The starting design is an 85-residue helical minibinder that lays its first two helices against a bacterial acyl carrier protein. All structures and binding outcomes here are computed predictions, and none comes from an assay.

Target: MSDTFEQVKAVIMDVMKIDGEGITMETRFVEDLKADSMDQFFLIDGFCEKFNMSISDEDARQIRTVGDAVRYIDAHRG

Starting binder: QSERQKYRNAYRKLLGSLAQVESPEVLDYKTDILESVLRAVQASKEKDPELAAQLEELIRDLKAARPEDYPALRARSAERRRAAQ

From binder helix 1, K6, A10, K13 and L14 cover the target's F41 and F42, while K13 also forms a salt bridge with target D45 and S17 hydrogen-bonds to target D57. From helix 2, I33 lies against target S37 and F41, and the binder's S36, V37 and A40 surround target M38. Binder V26 and K30 meet target D57, the lysine through a salt bridge, and Y29 rests on target R61. Each variant is built on the best design so far, which I call the reference, and compared with it.

The first swap is D32P, at a helix 2 aspartate that only grazes target S37. Note that D32P is expected to weaken the complex greatly. The binder gets no reliable placement. Proline lacks a backbone NH and tends to kink helices, so it probably disturbs one that carries much of the interface.

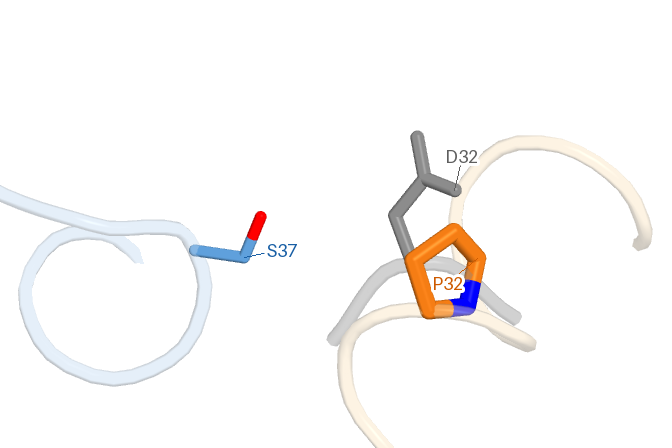
D32P beside target S37, with the old side chain in gray, the new one in orange and the target in blue. Only one of the repeated predictions is pictured each time, with dashes for its possible hydrogen bonds; the discussion ignores those that don't recur across predictions.

I33L changes the helix 2 isoleucine lying against target S37 and F41. What this variant does to predicted binding is reduce it sharply. No trustworthy pose emerges. Leucine is the same size but branches differently, which suggests that this spot depends on shape as well as hydrophobicity.

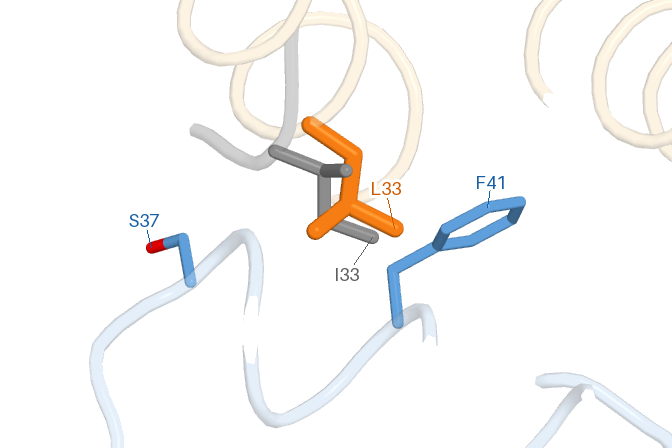
I33L with target S37 and F41.

E25S with I33M revisits that isoleucine and also shortens a helix 2 glutamate that brushes target R61. The predicted call: far worse. The docking is uncertain. Flexible methionine may be another poor substitute for isoleucine, though the lost negative charge near target R61 could matter too.

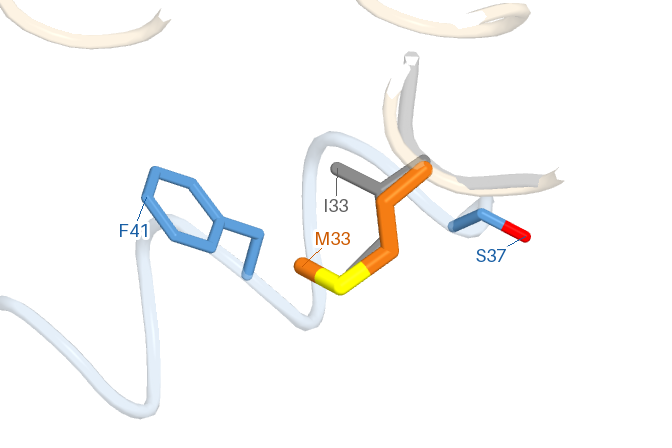
I33M laid onto the earlier design's pose, with target S37 and F41.

Y7L, L14M and A40I come together. Binder Y7 skims target M38, L14 contacts target F41, and A40 sits against target M38. These swaps are expected to leave a much weaker complex. With no dependable pose I can't divide the blame, but a bulkier residue at binder position 40 might crowd the target's methionine.

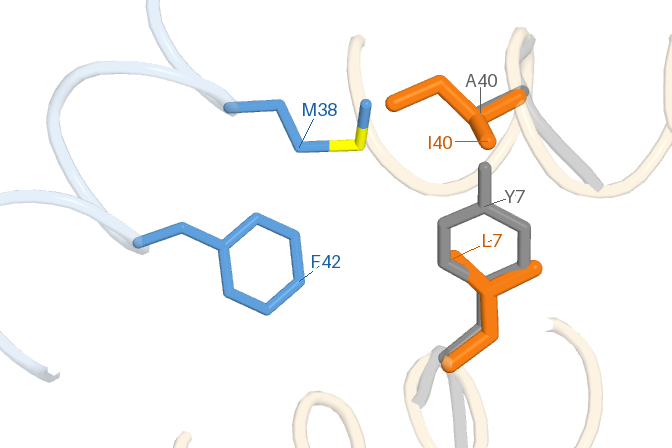
Y7L and A40I laid onto the earlier design's pose, with target M38 and F42.

S36D puts an acid in place of the helix 2 serine touching target M38. Its effect on modelled binding is a large reduction. The binder finds no convincing position. The target has its own D36 nearby, so repulsion between the carboxylates is a plausible cause.

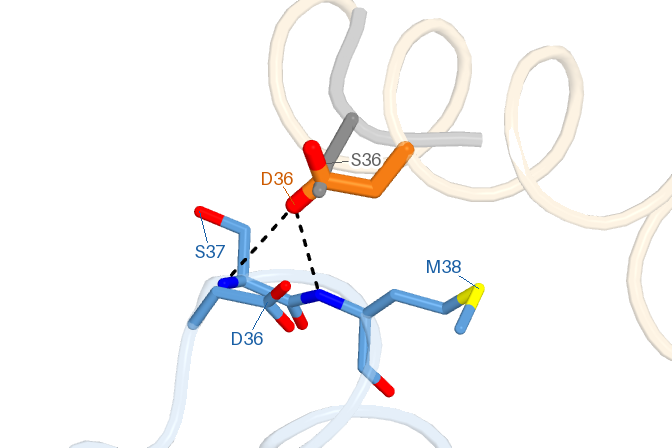
Binder swap S36D with target D36, S37 and M38.

R81E reverses a charge on helix 4, where the arginine has no lasting contact with the target. The computed call: better, so this becomes the reference. The glutamate makes no steady contact either, although binder V26 now leans on target E58. A less positive binder is hardly an obvious gain against an acidic target, and the contacts don't really explain the result.

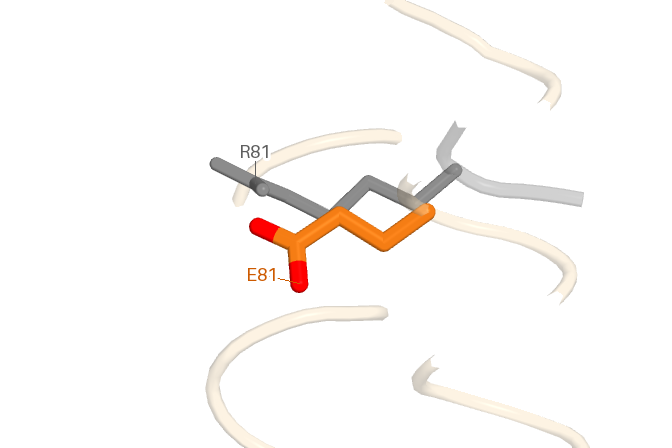
R81E, with no target residue close enough to be drawn.

K6V with K30R replaces two lysines, the first lying on target F42 and the second salt-bridged to target D57. Expect a far weaker complex from this pair. There is no reliable pose to inspect. Valine may be too short to cover the phenylalanine, or arginine may fit poorly, and this variant can't separate the two.

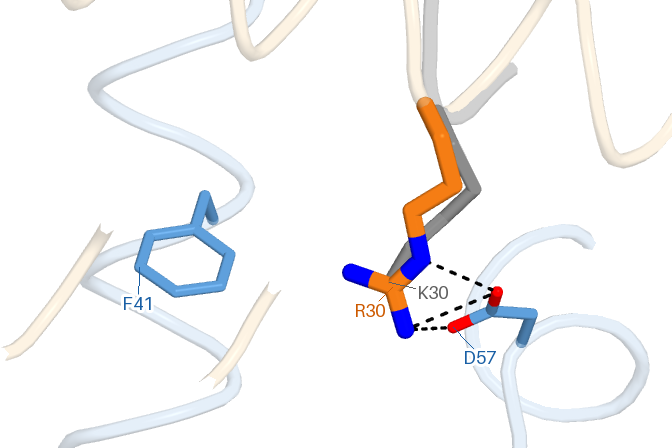
K30R with target F41 and D57.

K30L and T31I make two helix 2 neighbors hydrophobic: the lysine paired with target D57, and a threonine with no regular target contact. What they do to predicted binding is improve it greatly, and both join R81E in the reference. L30 only grazes target D57, I31 stays out of the interface, and binder S17 regains the hydrogen bond to D57 seen at the start. The salt bridge is evidently dispensable here. The new side chains may steady the binder's own helices, but neither can be credited alone.

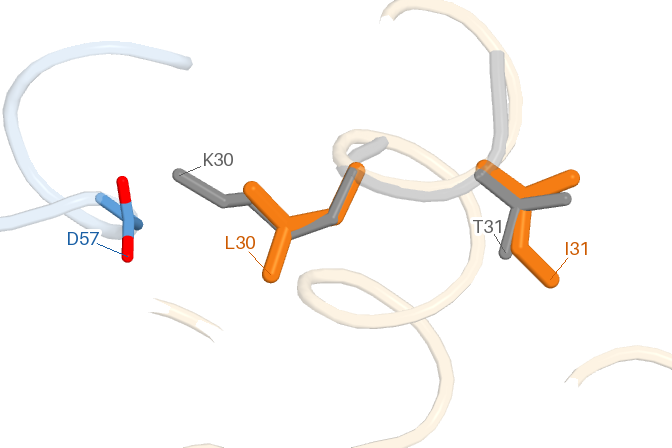
K30L and T31I with target D57.

R12P with V37G changes a helix 1 arginine that has no stable target contact and the helix 2 valine resting on target M38. The predicted call: much worse. The binder can't be placed with confidence. Both new residues are poor helix formers, with proline usually the more disruptive, but their effects are entangled here.

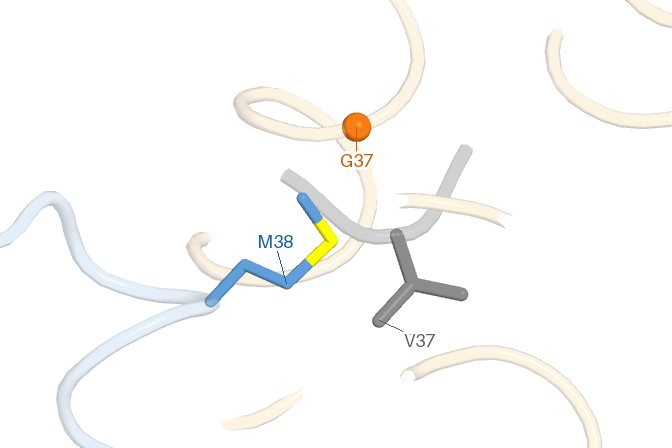
V37G with target M38.

E25R and D32G remove two helix 2 acids, which lightly touch target R61 and S37 respectively. Note that the pair is expected to weaken the complex severely. Binder R25 now presses against target R61, positive against positive, while G32 still only skims target S37. Charge repulsion is a likely contributor, and glycine may also loosen the helix.

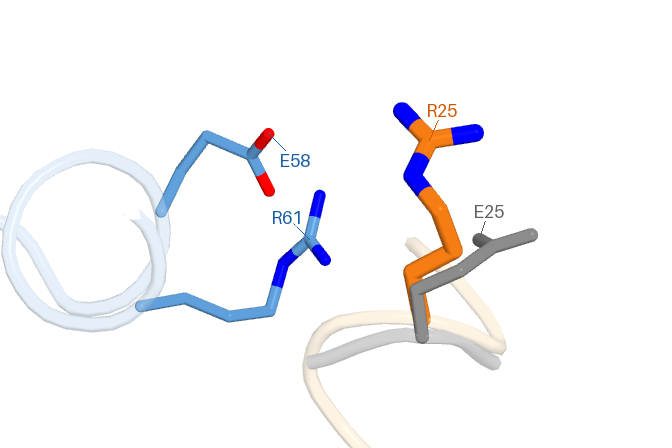
E25R with target E58 and R61.

S17Y enlarges the helix 1 serine that hydrogen-bonds to target D57. Relative to the reference, it cuts modelled binding steeply. No credible pose remains. Tyrosine keeps a hydroxyl but carries it beyond a bulky ring, probably too far out to make the same bond.

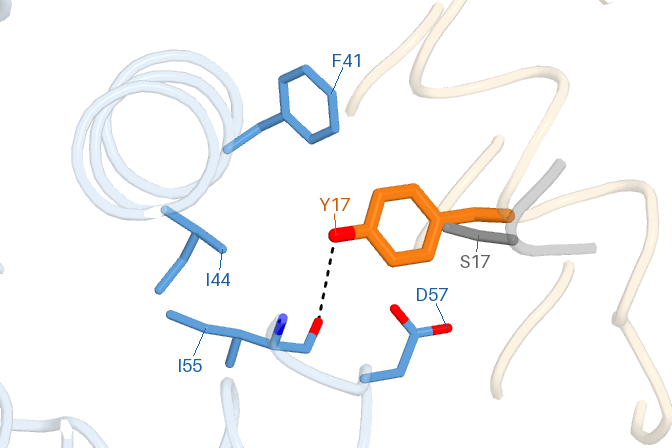
S17Y with target F41, I44, I55 and D57.

A10F with S17N changes that same serine along with the helix 1 alanine tucked against target F41 and F42. The computed call: far worse. N17 touches target D57 and keeps the hydrogen bond. F10, however, contacts only target F42, and binder K6 loses its hold on that ring. I suspect the large side chain spoils a close fit, though the asparagine isn't cleared.

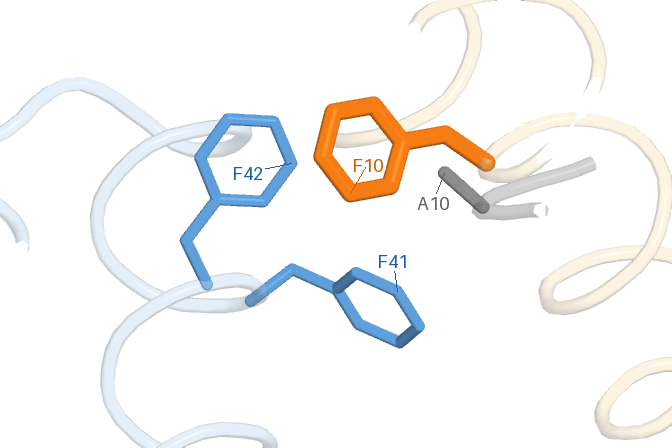
A10F with target F41 and F42.

L27F and Y29W add bulk to helix 2, where L27 has no steady target contact and Y29 lies across target D57 and R61. The complex is expected to be much weaker. W29 keeps those partners and adds target A60, and binder S23 gains a hydrogen bond to target E58, but binder S36 loses the one it makes in the reference to the backbone of target M38. Perhaps the helix shifts, gaining at one end and losing more at the other.

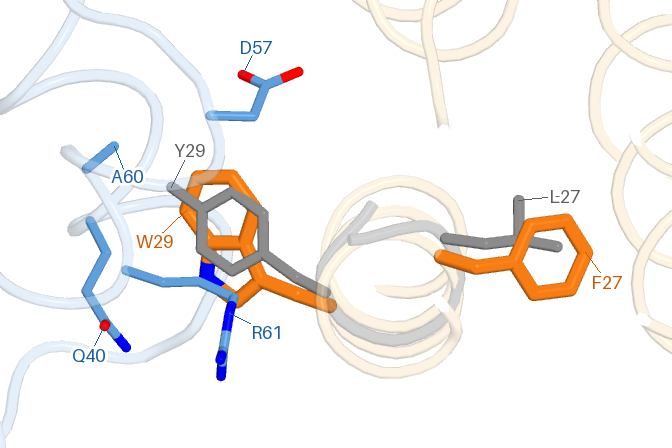
Y29W and L27F with target Q40, D57, A60 and R61.

R12P and V37G return, now with L58V in helix 3. Of the three original residues, only V37 has a steady target partner, M38. What this variant does to predicted binding is lower it drastically. G37 hardly reaches the methionine, and P12 and V58 make no lasting contact. Binder A10, K13 and A40 lose their packing against target F42, F41 and M38 respectively. The losses on either side of position 12 would fit a proline distorting helix 1.

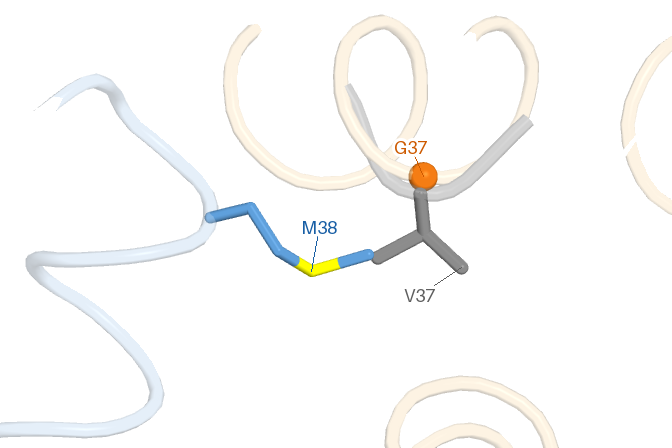
V37G beside target M38.

K6Y, Y7L and V26N replace residues resting on target F42, M38 and E58, in that order. The predicted call: far worse. The pose is too uncertain to explain why. Y7L has now appeared in two losing variants, hinting that the tyrosine matters, but it has company both times.

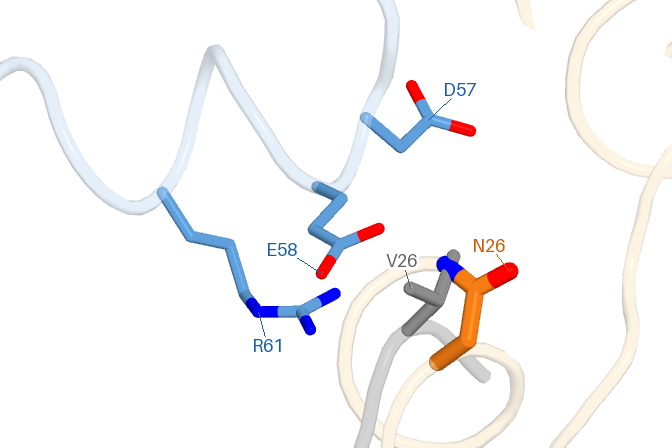
V26N with target D57, E58 and R61.

S36D is tried again, on a reference where the serine touches target S37 and M38 and hydrogen-bonds to the latter's backbone. Note that the swap is expected to weaken the complex. The new aspartate hydrogen-bonds to the backbone of both target residues and still touches M38, but it also sits against the target's D36. Repulsion between the acids probably outweighs the added bonding, consistent with the earlier result.

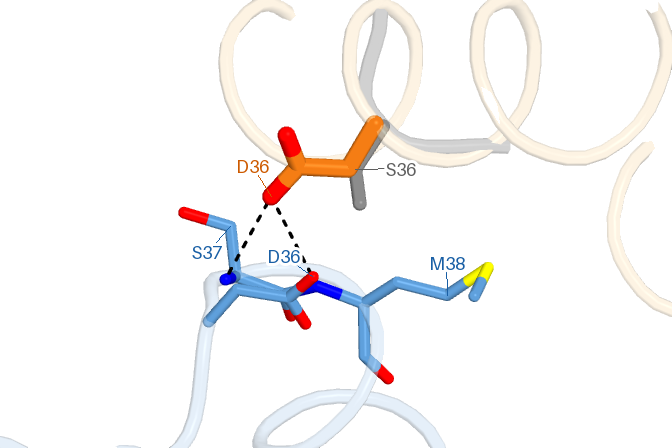
Binder swap S36D beside target D36, S37 and M38.

V37G, L58V and L62A trim the valine on target M38 and two helix 3 leucines without regular target contacts. What this does to predicted binding is improve it, and all three swaps enter the reference. G37 only brushes target M38, binder A40 loses its contact there, and V58 and A62 stay out of the interface, while binder Y7 gains a contact with target F42. Smaller side chains may let the helices settle differently. The result also points to R12P as the trouble in the earlier V37G variants, although L62A is new here and could be compensating.

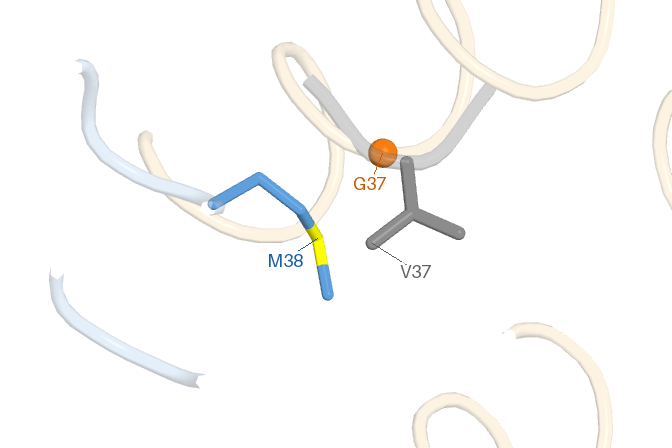
V37G shown with target M38.

A10V, Y29V and L30K alter the alanine against target F41 and F42, the tyrosine now spanning target D57, A60 and R61, and the leucine grazing target D57. The computed call: much worse. No dependable placement is found. Valine could be too bulky at binder position 10 and too small at 29, and L30K undoes part of an earlier gain, so any of them may contribute.

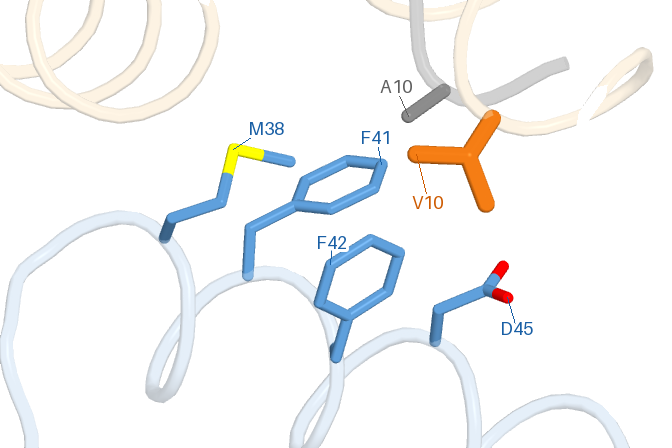
A10V laid onto the earlier design's pose, with target M38, F41, F42 and D45.

The best design overall therefore carries K30L, T31I, V37G, L58V, L62A and R81E. It is predicted to bind far better than the start, and its interface is modelled with confidence.

Final binder: QSERQKYRNAYRKLLGSLAQVESPEVLDYLIDILESGLRAVQASKEKDPELAAQLEEVIRDAKAARPEDYPALRARSAERERAAQ

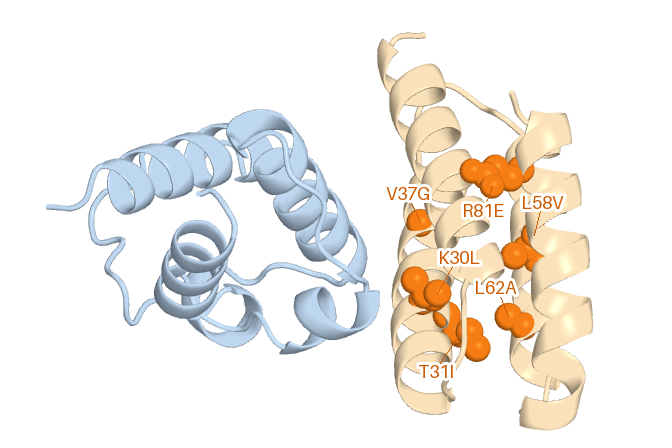
The whole final complex, with the target in pale blue, the binder in pale orange and the side chains that differ from the start as orange spheres.

What the predictions favor is a close fit over the target's hydrophobic M38, F41 and F42. On the binder, that means a small A10, isoleucine at 33, and the nonpolar parts of K6, Y7, K13 and L14 around the two rings. Polar contacts flank this patch: K13 pairs with target D45, and small, neutral serines at 17 and 36 hydrogen-bond to target D57 and the M38 backbone. Binder E25, V26 and Y29 cover the target's stretch from D57 to R61. The evidence is cleanest for binder S17, I33 and S36, each of which is swapped alone, while the other preferences rest on contacts or combined swaps.

The predicted gains come at the rim of the interface or away from it, and they survive giving up the K30 salt bridge and the V37 side chain. The predictions thus favor keeping the central contacts while adjusting the binder around them. They disfavor proline in either binding helix, extra bulk at binder positions 10, 17 and perhaps 29, an acid facing target D36, and probably a positive charge facing target R61.